# Shaping a nanobody interface against the toxin HicA

This site on HicA, a toxin from Cyanobacteriota, mixes leucines and isoleucines with lysines and acidic residues. A binder has to cover nonpolar surface while accommodating charged groups that are costly to remove from water. No binding has been measured here: all structures and outcomes are computed predictions.

Target sequence: MSNFPSVKAKDFIKVLEKLSFYLDRQKGSHAIYKDSHGKRVVVPIHSGKDLKQGTLMGMIQDIGIDKETFFELLGK

Starting nanobody: QLQLVESGGGLVQAGGSMRLSCAASGTLVILRMGWHRQAPGKQRELVAKILADIISYDDSVKGRFTISRDNTKNTVYLQMNSLKVEDTAVYYCAARVYQLPGVEYWGQGTQVTVSS

Predicted structure:
Amino acid sequence: MSNFPSVKAKDFIKVLEKLSFYLDRQKGSHAIYKDSHGKRVVVPIHSGKDLKQGTLMGMIQDIGIDKETFFELLGK
Amino acid sequence: QLQLVESGGGLVQAGGSMRLSCAASGTLVILRMGWHRQAPGKQRELVAKILADIISYDDSVKGRFTISRDNTKNTVYLQMNSLKVEDTAVYYCAARVYQLPGVEYWGQGTQVTVSS
Repeated sequence: MSNFPSVKAKDFIKVLEKLSFYLDRQKGSHAIYKDSHGKRVVVPIHSGKDLKQGTLMGMIQDIGIDKETFFELLGK
Repeated sequence: QLQLVESGGGLVQAGGSMRLSCAASGTLVILRMGWHRQAPGKQRELVAKILADIISYDDSVKGRFTISRDNTKNTVYLQMNSLKVEDTAVYYCAARVYQLPGVEYWGQGTQVTVSS
């Protein structure tokens, strides 16, 4: 648990798509993803850069899943 | 606010097949569904689960059991083939939901007895 794998925006989006989120809007460096149940996640799009751990954890919380479930979906 | 209703258990001869069903009802959005089992004198253990497109099996059932899901009915199935006496257990349906992370819902259990 102490070693987080690196997660890029595209990796996070892959998990969102597995959970049936869709791109609602992209505005500049931010992509807004929504699901059919009213959840909304904002993804900062910075090509090639890893998401900072604090940002990643907040985004995972916005999905409404725990860290273990997120990494299971990611495959790491 | 989530109810899990299991069906399909019973008595079957070794080498036989059985299909378990678990229907989820209520207003909660299902994240994960799966099957656990508890043999006499043993701890409850995971048998199979579906999380989005990820399917996982306990090694003891790989190749014999198949989990599947009907998303339109919030129903999960466990097809059990080539049953062995050691598969005898109470099988429990389990689910997790988006709205309550970390909370696991359980069905009442259904007995599967495999006779030699």

Numbering runs sequentially along each chain and follows no antibody scheme. Residues belong to the nanobody unless assigned to the target, HicA. Each design makes one replacement in the working design, the best so far, and is compared with it.

## CDR2 beside the target's K18

For the A52Q variant, predicted binding to the target deteriorates. A52, in the CDR2 binding loop, rests against K18 on a target helix, whereas glutamine leaves the nanobody without a reliable placement. The longer, polar side chain may not fit where a methyl group does. A52 stays.

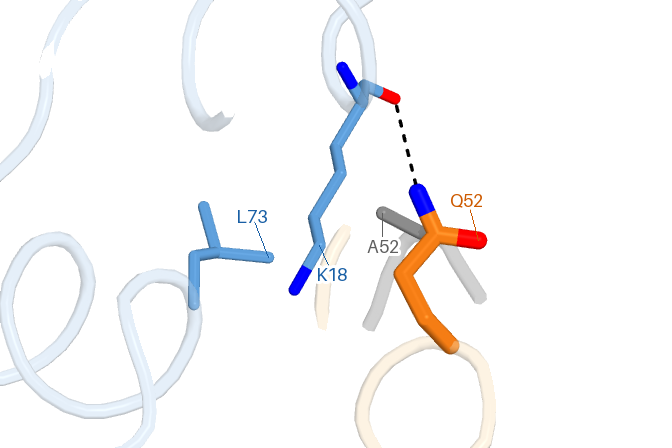
A52Q, with the old side chain in gray, the new one in orange, and target residues K18 and L73 in blue. Dashes in these pictures mark polar contacts in a single prediction; the text counts only contacts that most of the models share.

## CDR3 and the target loop around I65

With P101A, this binder is predicted to grip the target about the same. P101 only grazes HicA's G64, while alanine lies against its I65. Elsewhere, Y98 gains contact with target L19 and A52 loses contact with target K18, shifts that may offset each other. The working design keeps proline.

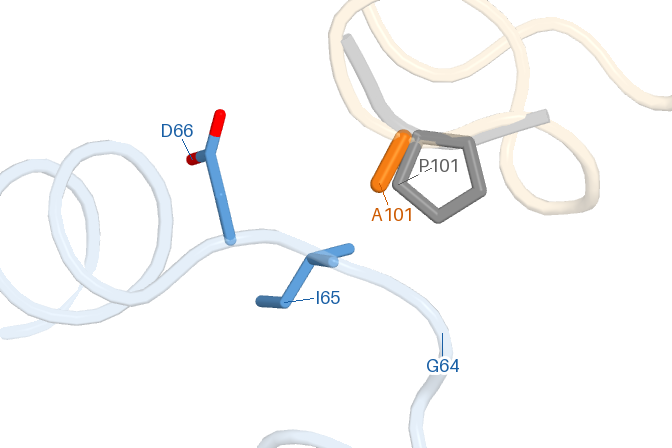
P101A beside target residues G64, I65 and D66.

Were the binder to take on Y98F, the result would be a large improvement in predicted binding. Tyrosine touches HicA's K39 and I65. Phenylalanine keeps both and adds the target's L19 and I63, while neighboring Q99 gains a backbone-to-backbone hydrogen bond with target G64. Burying a hydroxyl without a partner is costly, so removing it plausibly lets the ring settle among nonpolar side chains. F98 enters the working design.

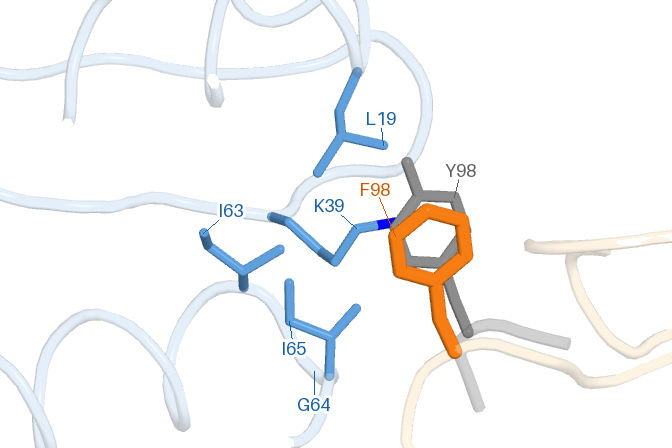
Y98F among target residues L19, K39, I63 and I65.

For the F98L variant, modelled binding deteriorates sharply. The ring's contacts with HicA's L19, K39, I63 and I65 give way to an uncertain arrangement of the two proteins. Leucine is also hydrophobic, which suggests that size and shape matter here too. F98 is retained.

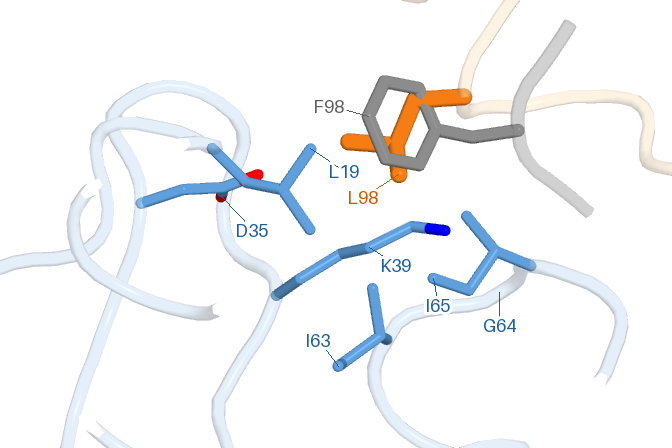
F98L with target residues L19, K39, I63 and I65.

## Packing across the binding loops

With V29P, the binder is expected to hold the target about as well as before. Either residue at this CDR1 position meets H37 in a target loop, and in the variant Q99 also touches target K39. A compact nonpolar side chain seems sufficient, and V29 stays.

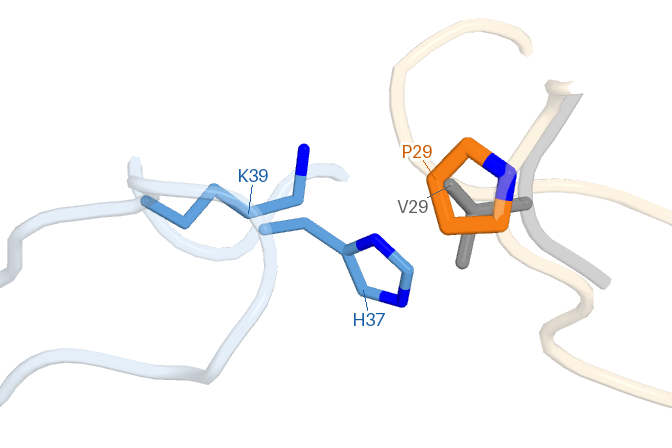
V29P near target residues H37 and K39.

Were the binder to adopt I54Y, the predicted result would be a large loss of binding. I54 in CDR2 leans on E72 and L73 of a target helix, but tyrosine yields no dependable model of the complex. Its long, rigid ring may be too bulky for this spot. Isoleucine is kept.

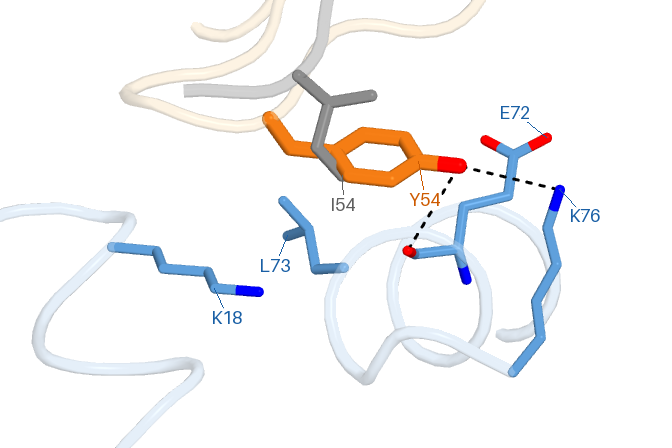
I54Y with target residues K18, E72, L73 and K76.

For the A52D variant, computed binding falls steeply. Aspartate might seem a natural partner for HicA's K18, which alanine touches, yet no convincing bound structure emerges. D53 already pairs with that lysine, so a second acid may be unwelcome. Together with the glutamine result, this suggests that position 52 needs to be small and nonpolar. Alanine remains.

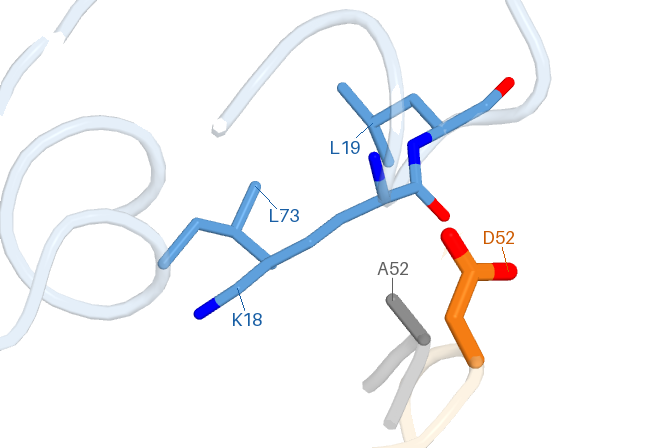
A52D, laid onto the earlier design's pose, with target residues K18, L19 and L73.

With L31Y, this binder is predicted to grip the target far worse. L31 in CDR1 makes a hydrophobic contact with HicA's I65, and with tyrosine the docking becomes uncertain. Extra bulk or a buried hydroxyl could be responsible. L31 stays.

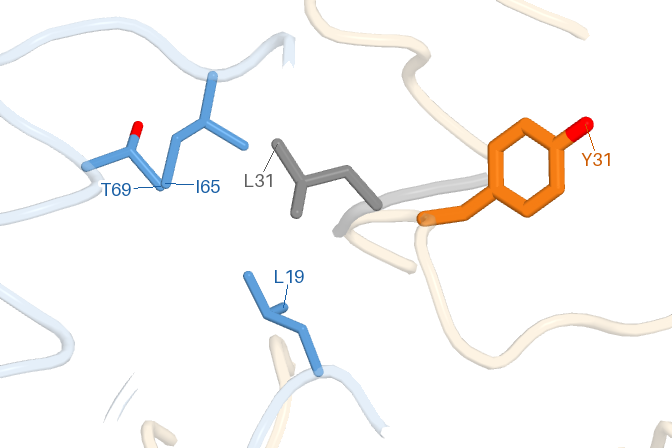
L31Y near target residues L19, I65 and T69.

Taking on P101K would bring a loss of predicted binding. In the working design, P101 now lies against HicA's D66. Lysine touches both I65 and D66 of the target but forms no salt bridge, and F98 loses contact with target L19. That disturbance may outweigh the added packing, so proline remains.

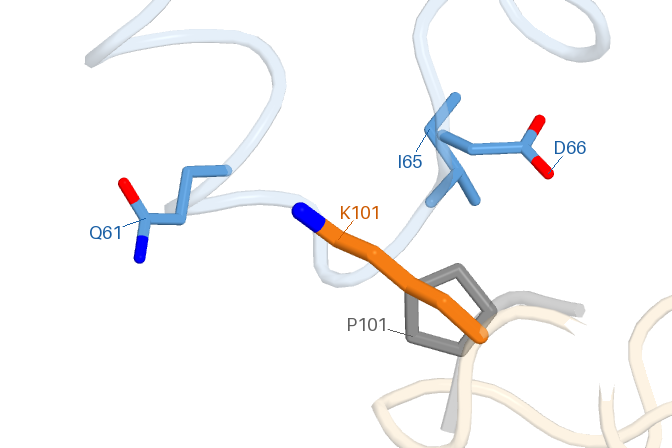
P101K beside target residues Q61, I65 and D66.

## CDR2 along the target's helices

For the L51V variant, predicted binding weakens greatly. Leucine spans HicA's T69, E72 and L73, while the valine variant cannot be placed with confidence. Valine is one carbon shorter and branches nearer the backbone, so it may fail to reach across this helical surface. L51 is retained.

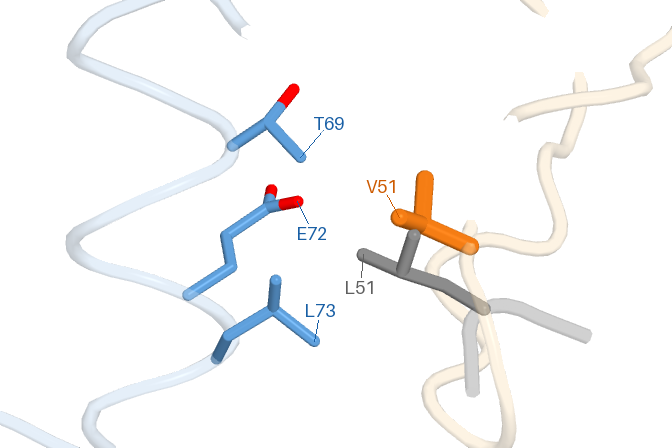
L51V facing target residues T69, E72 and L73.

With K49Y, the binder is modelled as gripping the target better. Lysine forms a salt bridge with HicA's E72, whereas tyrosine both hydrogen-bonds to that glutamate and packs against it. Salt bridges often yield little net energy because water competes for both charges, so a polar bond with added packing may be worth more. Y49 joins F98 in the working design.

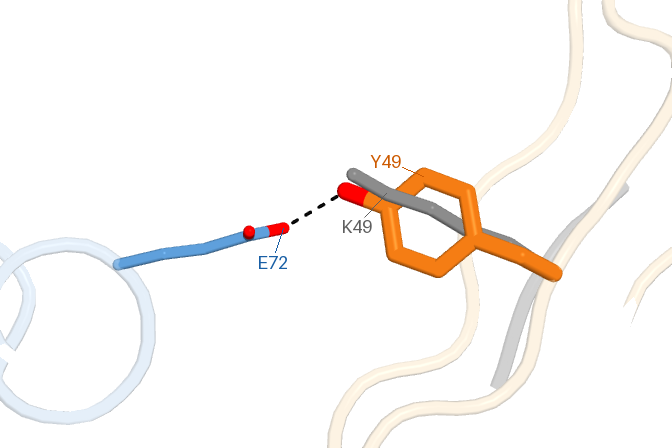
K49Y beside target residue E72.

Were the binder to take on D53E, binding would be expected to weaken. Both acids lie against HicA's K18 and form a salt bridge with it, so the contacts do not explain the difference. Holding the more flexible glutamate in place may cost more. D53 stays.

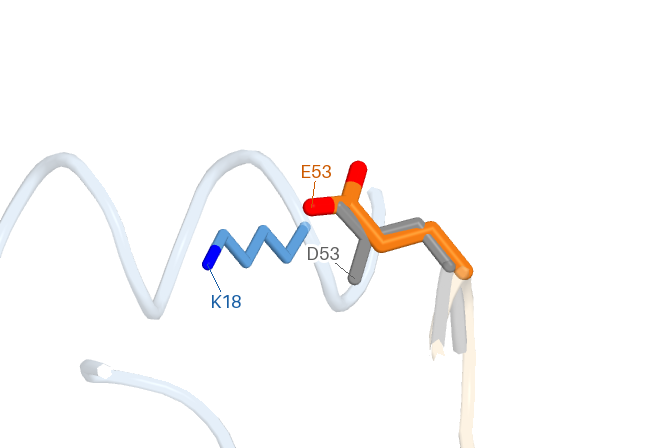
D53E beside target residue K18.

## CDR3 near the target's K39 and I63

For the Q99D variant, predicted binding improves. Aspartate preserves glutamine's backbone hydrogen bond with HicA's G64 and adds a salt bridge to K39, on a target strand. The gain probably comes from supplying a complementary charge without giving up the backbone pairing. D99 is carried forward.

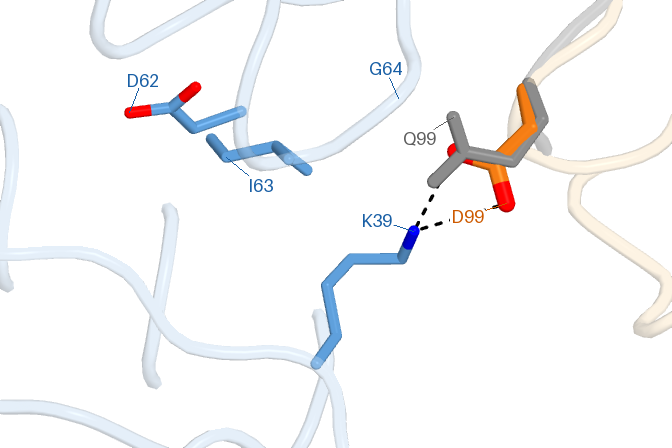
Q99D with target residues K39, D62, I63 and G64.

With F98L, now alongside Y49 and D99, the binder's computed grip is worse. Phenylalanine here contacts HicA's L19, I63 and I65. Leucine keeps only I63 of these and meets target K39 and G64 instead, while L31 loses contact with target T69. The penalty is milder than before, perhaps because Y49 and D99 help hold the complex together. F98 stays.

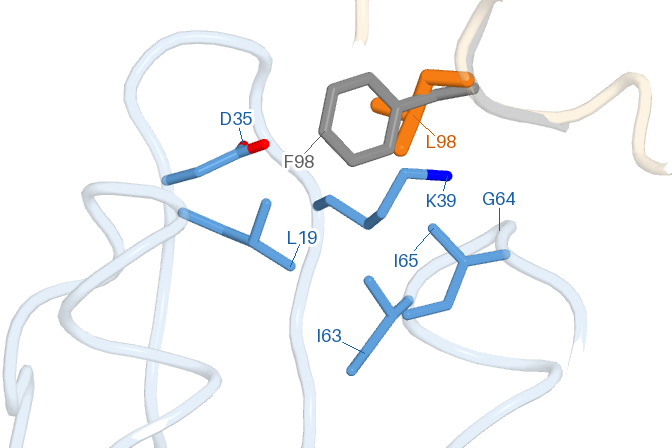
F98L among target residues L19, K39, I63, G64 and I65.

Were the binder to adopt F98W, the result would be a large loss of modelled binding. Tryptophan keeps phenylalanine's partners and also reaches HicA's F21 and K39. However, L31 parts from target T69, and A52 from target K18. The larger ring may lever the other loops out of position, so more local contact need not make a better interface. Phenylalanine is kept.

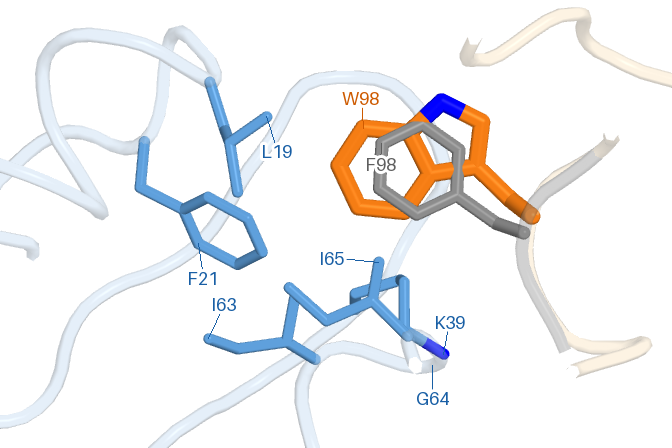
F98W among target residues L19, F21, K39, I63 and I65.

For the F98H variant, predicted binding deteriorates severely. Histidine hydrogen-bonds to the backbone of HicA's I63 but gives up the packing against target L19, I63 and I65. As with tyrosine, a ring bearing polar atoms appears poorly suited to this hydrophobic patch. F98 remains.

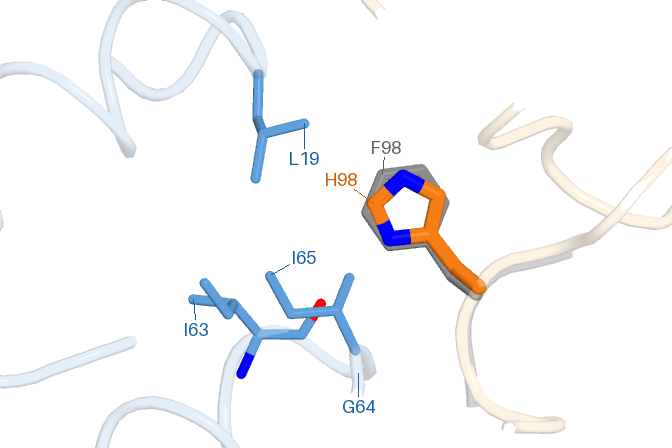
F98H with target residues L19, I63, G64 and I65.

## The interface as a whole

The best design combines K49Y, Y98F and Q99D. It is predicted to bind far better than the starting nanobody, and its interface is modelled with confidence.

Final nanobody: QLQLVESGGGLVQAGGSMRLSCAASGTLVILRMGWHRQAPGKQRELVAYILADIISYDDSVKGRFTISRDNTKNTVYLQMNSLKVEDTAVYYCAARVFDLPGVEYWGQGTQVTVSS

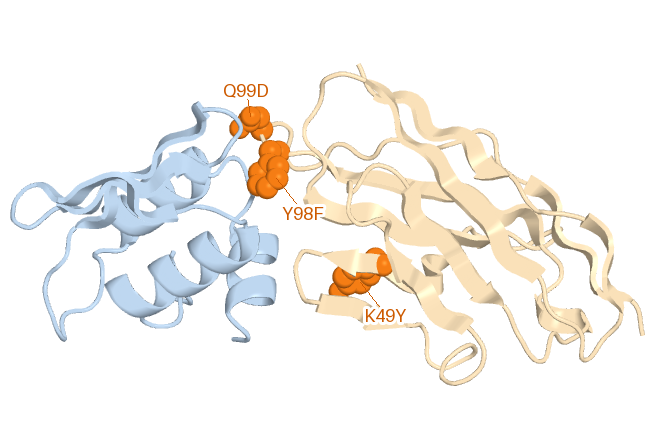
The final complex, with the target in pale blue, the binder in pale orange, and the side chains that differ from the start as orange spheres.

The predictions favor phenylalanine at binder position 98, against HicA's L19, I63 and I65. They also favor closely fitted aliphatic residues elsewhere: leucine at 31 and 51, alanine at 52 and isoleucine at 54. For the target's charged groups, the preferred partners are tyrosine at 49 for its E72, aspartate at 53 for its K18, and aspartate at 99 for its K39.

Position 29 tolerates proline and position 101 alanine, with no predicted gain. The models argue against a smaller, larger or more polar side chain at 98, tyrosine at 31 or 54, a shorter residue at 51 and a larger polar one at 52. They also disfavor lengthening the acid at 53, or adding a charge at 52 or 101 merely because an opposite charge lies nearby.